# A nanobody against gamma-aminobutyric acid receptor-associated protein-like 2

The target is gamma-aminobutyric acid receptor-associated protein-like 2.

Target sequence: KTWLFRQAFEHRCVESAKIRAKYPDRVPVIVEKVSGSQIVDIDKRKYLVPSDITVAQFMWIIRKRIQLPSEKAIFLFVDKTVPQSSLTMGQLYEKEKDEDGFLYVAYSGENTFGF

Starting nanobody, numbered sequentially along the chain: QVQLVESGGGLVQPGGSLRLSCAASGFAAAGLDIDIMGWFRQAPGQGLEAVAAIDVFRGSTYYADSVKGRFTISRDNSKNTLYLQMNSLRAEDTAVYYCAALAERDGDYVEIYGYWGQGTLVTVSS

Predicted starting complex, target first:
Amino acid sequence: KTWLFRQAFEHRCVESAKIRAKYPDRVPVIVEKVSGSQIVDIDKRKYLVPSDITVAQFMWIIRKRIQLPSEKAIFLFVDKTVPQSSLTMGQLYEKEKDEDGFLYVAYSGENTFGF
Amino acid sequence: QVQLVESGGGLVQPGGSLRLSCAASGFAAAGLDIDIMGWFRQAPGQGLEAVAAIDVFRGSTYYADSVKGRFTISRDNSKNTLYLQMNSLRAEDTAVYYCAALAERDGDYVEIYGYWGQGTLVTVSS
């Protein structure tokens, strides 16, 4: 378990660095469902996102990936906080990226993280 | 090759109507699925303003406050063509109108790409 954690972290660091070097105008994003949320699971977790699109635009893409009916709500969280929808994904990345170089975004059908 | 090509711009009097078209081509051949399409405009000496957008999957729409009730965005899935119906045109609607798309390619990562057309000029003048 400790061996898997160390290897996985190093691998993610190398992977994110390669992406950032090859695609300086894009940011690597991992999308996960908030544990316990009733919303449908996303089919793909890994995204390369242009730095200049907004959180709002990215949310529309996520709605499409999970085929969420237009009347259903979706909420995005970064580190348990709702990001401002007018931020660009590049701005969000620089503020909230993980030590491994990925931006982790959680989604939920409820406006509460974890509860 | 991936392209967005606008048409339908021109000169029109205040109160008139125009319909803009944007033909999208080459996306499927490039392995790209279009997620969002929209219209932006830029008046002389101004920045880009988002005018309207449509979610390709559900058909959900967005309109800038300045055009609500006057403009209608729509899309023909069979022809992969985006439209902007502009009614009750005003002098302040004068601008170059750009079609734009966000598309994605599946792979190990979902790669998101932005595309722009060349623009079409709309002039609203007596």
């Amino acid at each position: 378990k400790t061996w898997l954690f160390r290897q996985a972290f190093e691998h993610r660091c190398v992977e994110s660095a390669k992406i950032r070097a090859k695609y300086p105008d894009r940011v690597p994003v991992i999308v996960e469902k908030v544990s316990g949320s009733q919303i449908v699971d996303i089919d793909k977790r890994k995204y390369l996102v242009p730095s200049d699109i907004t959180v709002a635009q990215f949310m529309w893409i996520i709605r499409k990936r999970i085929q969420l009916p237009s009347e259903k709500a979706i909420f995005l969280f970064v580190d348990k906080t709702v990001p401002q929808s007018s931020l660009t994904m590049g701005q969000l990345y620089e503020k909230e990226k993980d030590e491994d170089g990925f931006l982790y975004v959680a989604y939920s059908g409820e406006n509460t993280f974890g509860f | 090759q991936v392209q967005l090509v606008e048409s339908g711009g021109g000169l029109v009097q205040p109160g008139g109507s125009l319909r803009l078209s944007c033909a999208a081509s080459g996306f499927a051949a490039a392995g790209l699925d279009i997620d969002i399409m929209g219209w932006f405009r830029q008046a002389p000496g101004q920045g880009l303003e988002a005018v309207a957008a449509i979610d390709v999957f559900r058909g959900s729409t967005y309109y800038a406050d300045s055009v609500k009730g006057r403009f209608t965005i729509s899309r023909d899935n069979s022809k992969n063509t985006l439209y902007l119906q502009m009614n009750s045109l005003r002098a302040e609607d004068t601008a170059v109108y750009y079609c734009a798309a966000l598309a994605e390619r599946d792979g190990d990562y979902v790669e998101i790409y932005g595309y722009w057309g060349q623009g079409t000029l709309v002039t609203v003048s007596s």

Every structure and binding outcome here is a computed prediction, not a measurement.

## The CDR3 strand

The Val110Trp variant is predicted to bind far less tightly than the parent sequence, the best design so far, which here is the starting nanobody. Binder Val110 lies in a stretch of CDR3 that pairs with a target strand, making backbone hydrogen bonds to Lys46 and Leu48 while resting against Lys44 and Tyr47. The variant has no reliable docked position, so we can only infer that the large indole ring is awkward here.

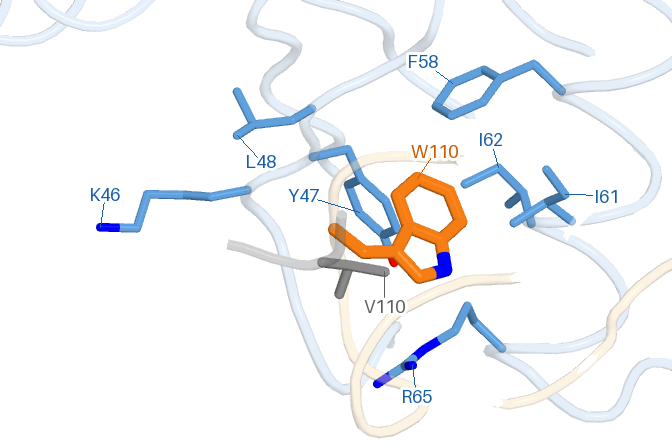
Val110Trp laid onto the parent's pose, with the old side chain gray, the new one orange and target residues, including Tyr47, Ile61 and Arg65, blue. Dashes in these pictures mark polar contacts in a single prediction; the discussion ignores those that don't recur across predictions.

Set against the parent sequence, Val110Glu is a much weaker binder in the prediction. It too fails to settle convincingly on the target. Although target lysines are close by, a carboxylate is probably a poor substitute for valine, which is compact, nonpolar and well suited to a strand. Val110 stays.

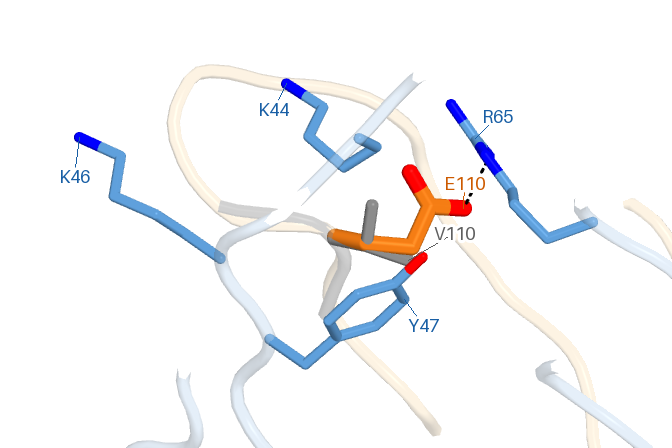
Val110Glu beside target Lys44, Lys46, Tyr47 and Arg65.

Asp108Glu, two residues earlier in CDR3, seems not to matter for predicted binding. Either acid forms a salt bridge with target Lys46, and either sits close to the like charge of target Glu15. The extra methylene adds some packing against the lysine but leaves both the attraction and the repulsion in place. The parent keeps Asp108.

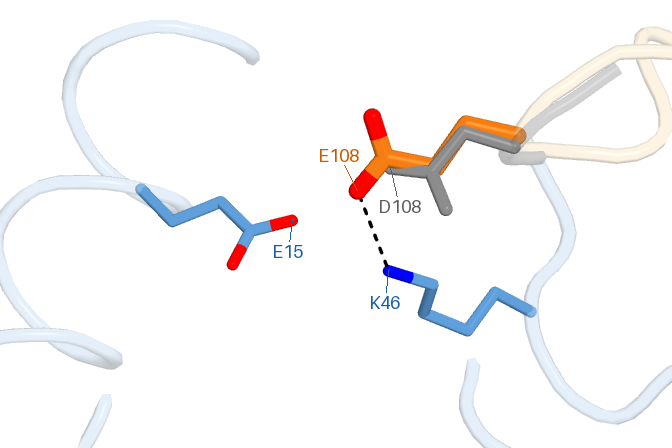
Asp108Glu with target Glu15 and Lys46.

Predicted affinity after Ile112Arg is sharply reduced. Binder Ile112 does two jobs: its backbone hydrogen-bonds to target Arg26 and Leu48, and its side chain nestles against target Pro50, Phe58 and Ile61. Arginine gives no trustworthy pose, plausibly because a long, charged side chain is costly to bury in that hydrophobic patch. The mutation is dropped.

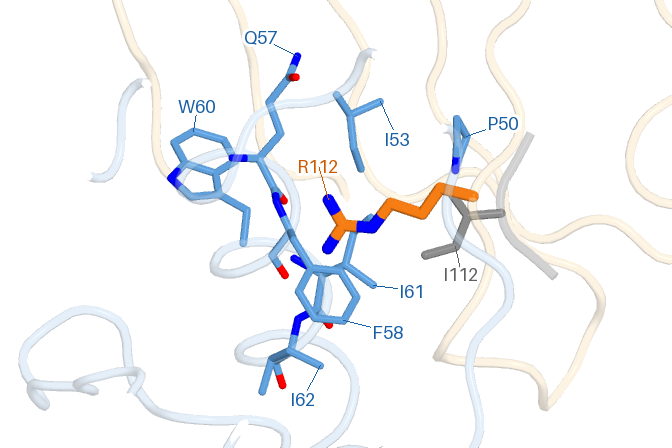
Ile112Arg laid onto the parent's pose, among target residues including Pro50, Phe58 and Ile61.

## CDR1 and CDR2 around target Lys64

The Phe57Ile variant is expected to bind about as tightly as the parent sequence. The CDR2 phenylalanine lies against target Lys64 and Gln67, whereas isoleucine reaches only Lys64. In this background, giving up the glutamine contact appears to cost little, but nothing is gained either, and Phe57 stays.

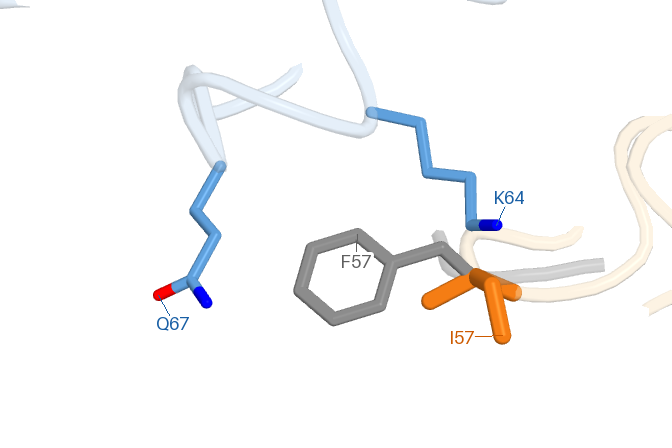
Phe57Ile next to target Lys64 and Gln67.

Asp35Gln, in CDR1, is modelled as a binder equivalent to the parent sequence. Both side chains touch target Ile61 and Lys64, and the aspartate's salt bridge to that lysine becomes a hydrogen bond from the amide. This suggests that a neutral polar partner can serve the lysine about as well as a charged one. Asp35 is retained.

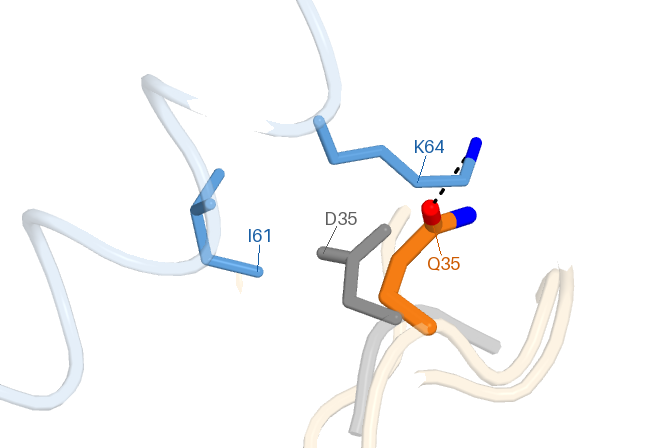
Asp35Gln with target Ile61 and Lys64.

## Contacts with target Arg26, Lys64 and Glu15

Tyr113Ser seems to help binding in the prediction. At this CDR3 position, tyrosine leans on target Arg26, while serine hydrogen-bonds to it. A small hydroxyl side chain may suit the guanidinium group better than a bulky ring does. There are shifts around target Lys64 too: binder Asp33 gains a salt bridge to it, and binder Asp35 keeps its own bridge but loses its packing there. Ser113 enters the parent sequence.

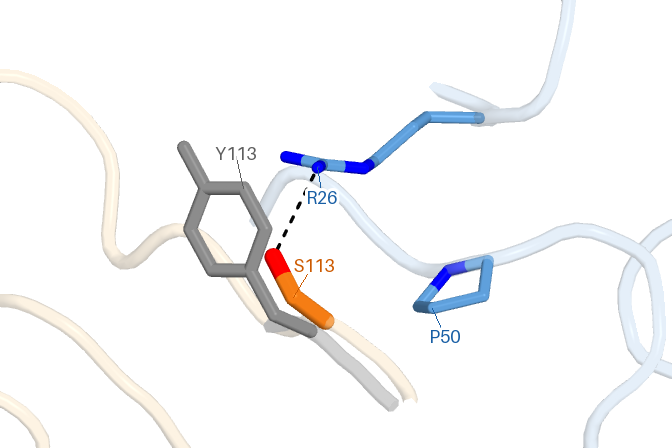
Tyr113Ser beside target Arg26 and Pro50.

With Asp35Leu, computed affinity falls below that of the new parent sequence. Leucine touches target Ile61 and Lys64 but cannot replace the aspartate's salt bridge, and binder Ile112 loses contact with target Phe58. Since glutamine is tolerated here, the likely problem is the lack of any polar group to meet the lysine's amino group. Asp35 stays.

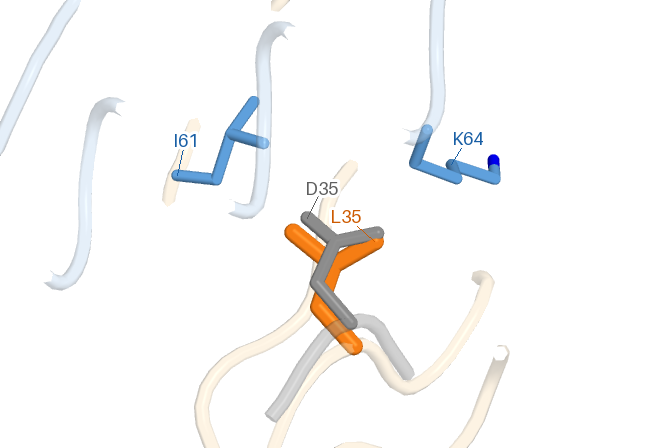
Asp35Leu with target Ile61 and Lys64.

The Tyr109Ile variant is predicted to bind less tightly than the parent sequence. Tyr109 extends from CDR3 to target Ile19, Lys46, Tyr47, Leu48 and Phe102, and hydrogen-bonds to target Glu15. Isoleucine keeps only the contacts along the strand, from Lys46 to Leu48, and is apparently too short to fill the pocket. Binder Asp108 also loses its salt bridge to target Lys46. Its relief from the like charge of Glu15 and a new bridge from binder Asp106 to target Lys44 do not make up the difference, so Tyr109 remains.

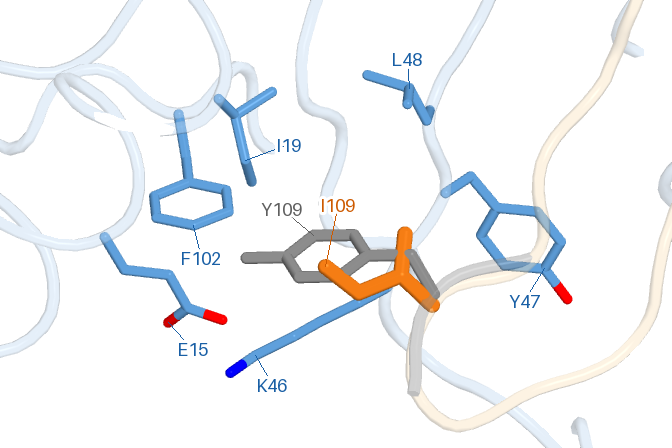
Tyr109Ile among target Glu15, Ile19, Lys46, Tyr47, Leu48 and Phe102.

## CDR2 against target Trp60

Compared with the parent sequence, Ser60Glu is a stronger predicted binder. The CDR2 serine only grazes target Trp60, whereas glutamate is long enough to lie against it, and binder Ile36 picks up a contact with target Ile61. No new salt bridge appears, so the benefit may owe more to the side chain's reach than to its charge. Glu60 is carried forward with Ser113.

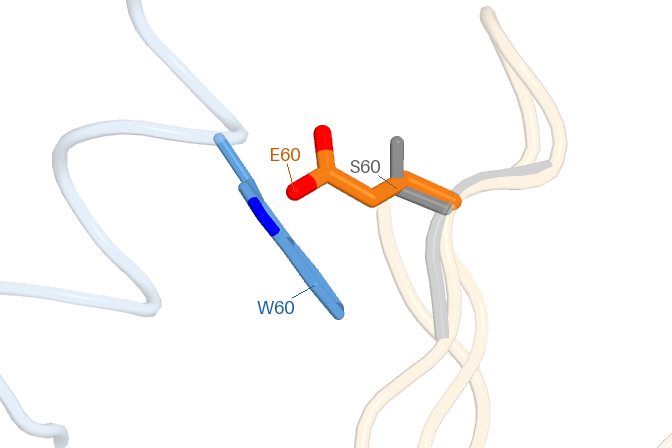
Binder mutation Ser60Glu beside target Trp60.

## CDR3 from target Tyr47 to Ile53

Ile112Trp seems to hurt predicted binding badly. The isoleucine's fit against target Pro50, Phe58 and Ile61, with backbone bonds to Arg26 and Leu48, gives way to a complex too uncertain to interpret. Tryptophan is hydrophobic yet fares poorly, as arginine does, which suggests that this site limits size and shape. The parent keeps Ile112.

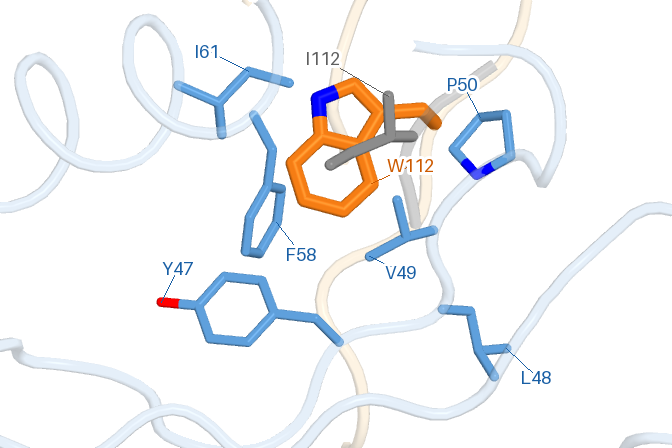
Ile112Trp among target residues including Leu48, Pro50, Phe58 and Ile61.

Modelled affinity is reduced after Val110Leu. Leucine preserves the valine's strand pairing and packing and also reaches target Arg65, while binder Asp106 gains a salt bridge to target Lys44. However, binder Ile36 loses target Ile61, and binder Phe57 loses the contacts it now has with target Arg63 and Leu68. The larger side chain may nudge the other loops away from the target helix. Val110 stays.

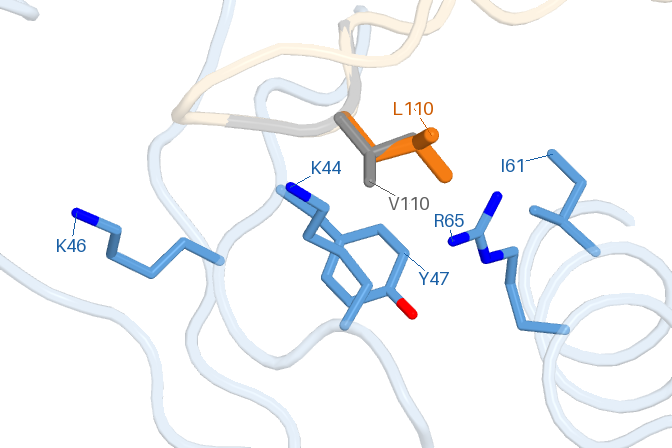
Val110Leu with target Lys44, Lys46, Tyr47, Ile61 and Arg65.

The Gly114Tyr variant is predicted to bind far more tightly than the parent sequence. Glycine at this CDR3 position makes no consistent contact with the target. Tyrosine covers target Pro50, Asp52 and Ile53 and hydrogen-bonds to Asp52, so its nonpolar ring and polar tip look well matched to this mixed surface. Binder Ile112 loses its contact with target Phe58, evidently an affordable price. Tyr114 joins Glu60 and Ser113 in the parent sequence.

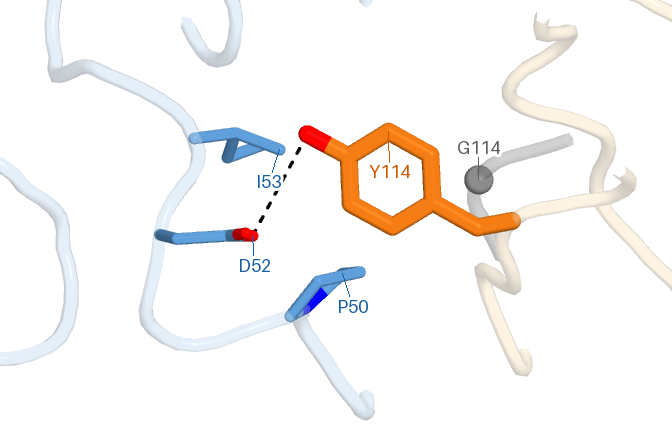
Gly114Tyr with target Pro50, Asp52 and Ile53.

Against this updated parent sequence, Leu102Phe is computed to be a much weaker binder. The CDR3 leucine touches target Ile53, and phenylalanine adds target Gln57. Other contacts rearrange: binder Asp35 gains packing against target Lys64 and binder Arg58 engages target Leu68, but binder Ile36, Val56 and Phe57 lose target Gln57, Lys64 and Arg63, respectively. The ring may displace the neighboring loops, though these exchanges do not clearly explain so large a loss. Leu102 is retained.

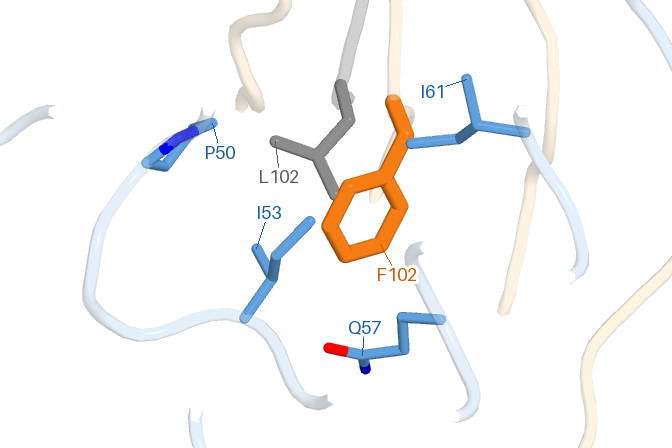
Leu102Phe near target Pro50, Ile53, Gln57 and Ile61.

Val110Trp, now made in the parent sequence carrying Glu60, Ser113 and Tyr114, seems to hurt predicted binding. This time the complex is interpretable: tryptophan keeps the valine's backbone bonds and packing and extends to target Arg65. Binder Asp106 switches its salt bridge from target Arg65 to Lys44, and binder Asp33 gains one to Arg65. As with leucine, extra bulk appears to disturb the surroundings more than it helps, and valine stays.

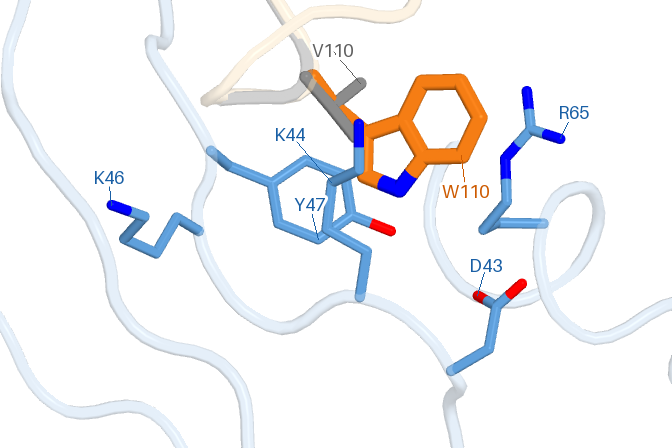
Val110Trp among target Asp43, Lys44, Lys46, Tyr47 and Arg65.

## The target helix and adjoining loop, Ile61 to Leu68

Expected affinity after Asp35Ile is greatly reduced. Like leucine, isoleucine touches target Ile61 and Lys64 but forfeits the salt bridge. Binder Glu104 takes up a bridge to that lysine, yet binder Ile36 and Val56 lose packing against the helix, and binder Tyr114 loses its hydrogen bond to target Asp52. Both nonpolar replacements thus point to a need for a polar group at position 35, where aspartate remains.

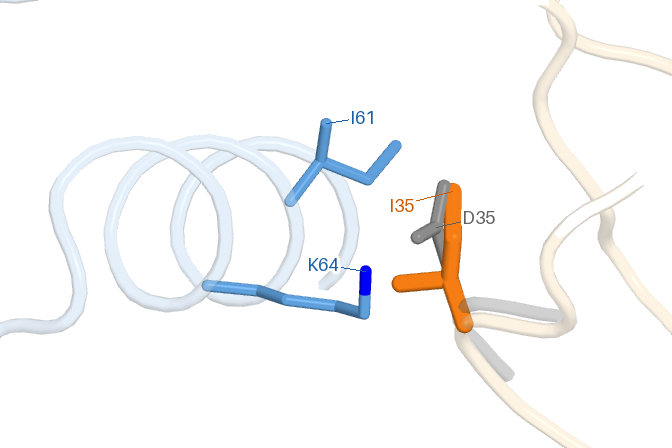
Asp35Ile with target Ile61 and Lys64.

The Phe57Leu variant is modelled as binding less tightly than the parent sequence. The binder's ring now spans target Arg63, Lys64, Gln67 and Leu68, and leucine holds only Lys64. A new hydrogen bond from binder Glu60 to target Trp60 does not compensate. The earlier, neutral Phe57Ile replaces a ring with fewer contacts, so the difference may lie in the background as much as in the side chain. Phe57 is kept.

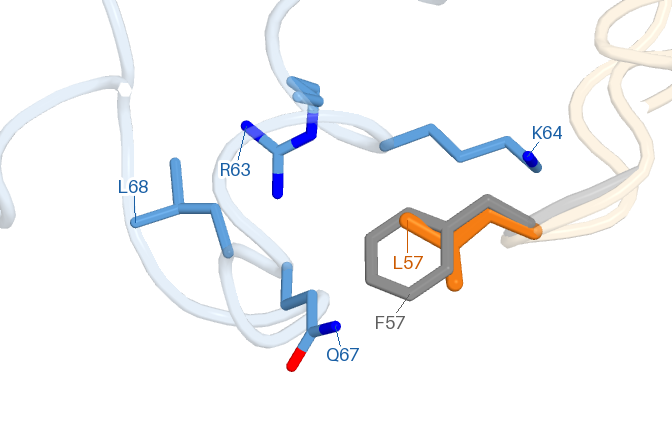
Phe57Leu beside target Arg63, Lys64, Gln67 and Leu68.

## The surface around target Asp52

Tyr114Val, set against the parent sequence, is a far weaker predicted binder. Valine still touches target Pro50 but loses Ile53 and Asp52, including the hydrogen bond. Binder Ile36 and Val56 also lose their contacts with target Ile61 and Lys64. A short hydrophobic side chain appears insufficient here, although this variant cannot separate the value of the ring from that of its hydroxyl. Tyr114 stays.

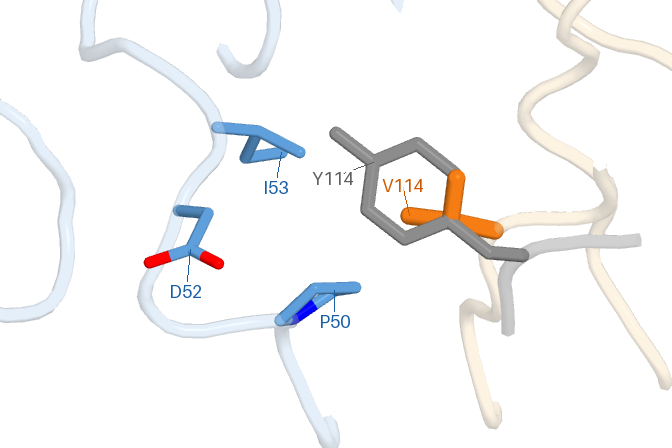
Tyr114Val with target Pro50, Asp52 and Ile53.

## The whole interface

The best design carries Ser60Glu, Tyr113Ser and Gly114Tyr. It is predicted to bind far more tightly than the starting nanobody, and its interface is modelled with confidence.

Final sequence: QVQLVESGGGLVQPGGSLRLSCAASGFAAAGLDIDIMGWFRQAPGQGLEAVAAIDVFRGETYYADSVKGRFTISRDNSKNTLYLQMNSLRAEDTAVYYCAALAERDGDYVEISYYWGQGTLVTVSS

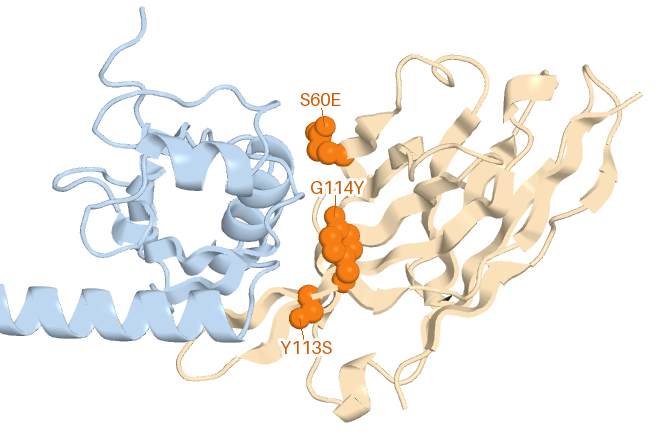
The final complex, with the target pale blue, the binder pale orange and the side chains that differ from the start as orange spheres.

The predictions favor a binder whose CDR3 pairs its backbone with target Lys46 and Leu48 and presents closely fitting side chains along that strand. On the binder, that means a tyrosine at 109 reaching toward target Glu15 and Phe102, a compact valine at 110 and an isoleucine at 112 against target Pro50 and Ile61. Just beyond, they favor a small hydrogen-bonding residue at 113 for target Arg26 and a tyrosine at 114 across target Pro50, Asp52 and Ile53, the source of the largest gain.

Along the target helix, they favor an acidic or polar residue at binder position 35 facing target Lys64, a glutamate at 60 that reaches target Trp60 and, at least in the later background, a phenylalanine at 57.

They disfavor extra bulk at binder positions 102, 110 and 112, the charged replacements tried at 110 and 112, nonpolar residues at 35, and shorter aliphatic side chains at 109 and 114. The predicted gains come from reaching unused target surface or supplying a polar partner, with the already fitted core left intact.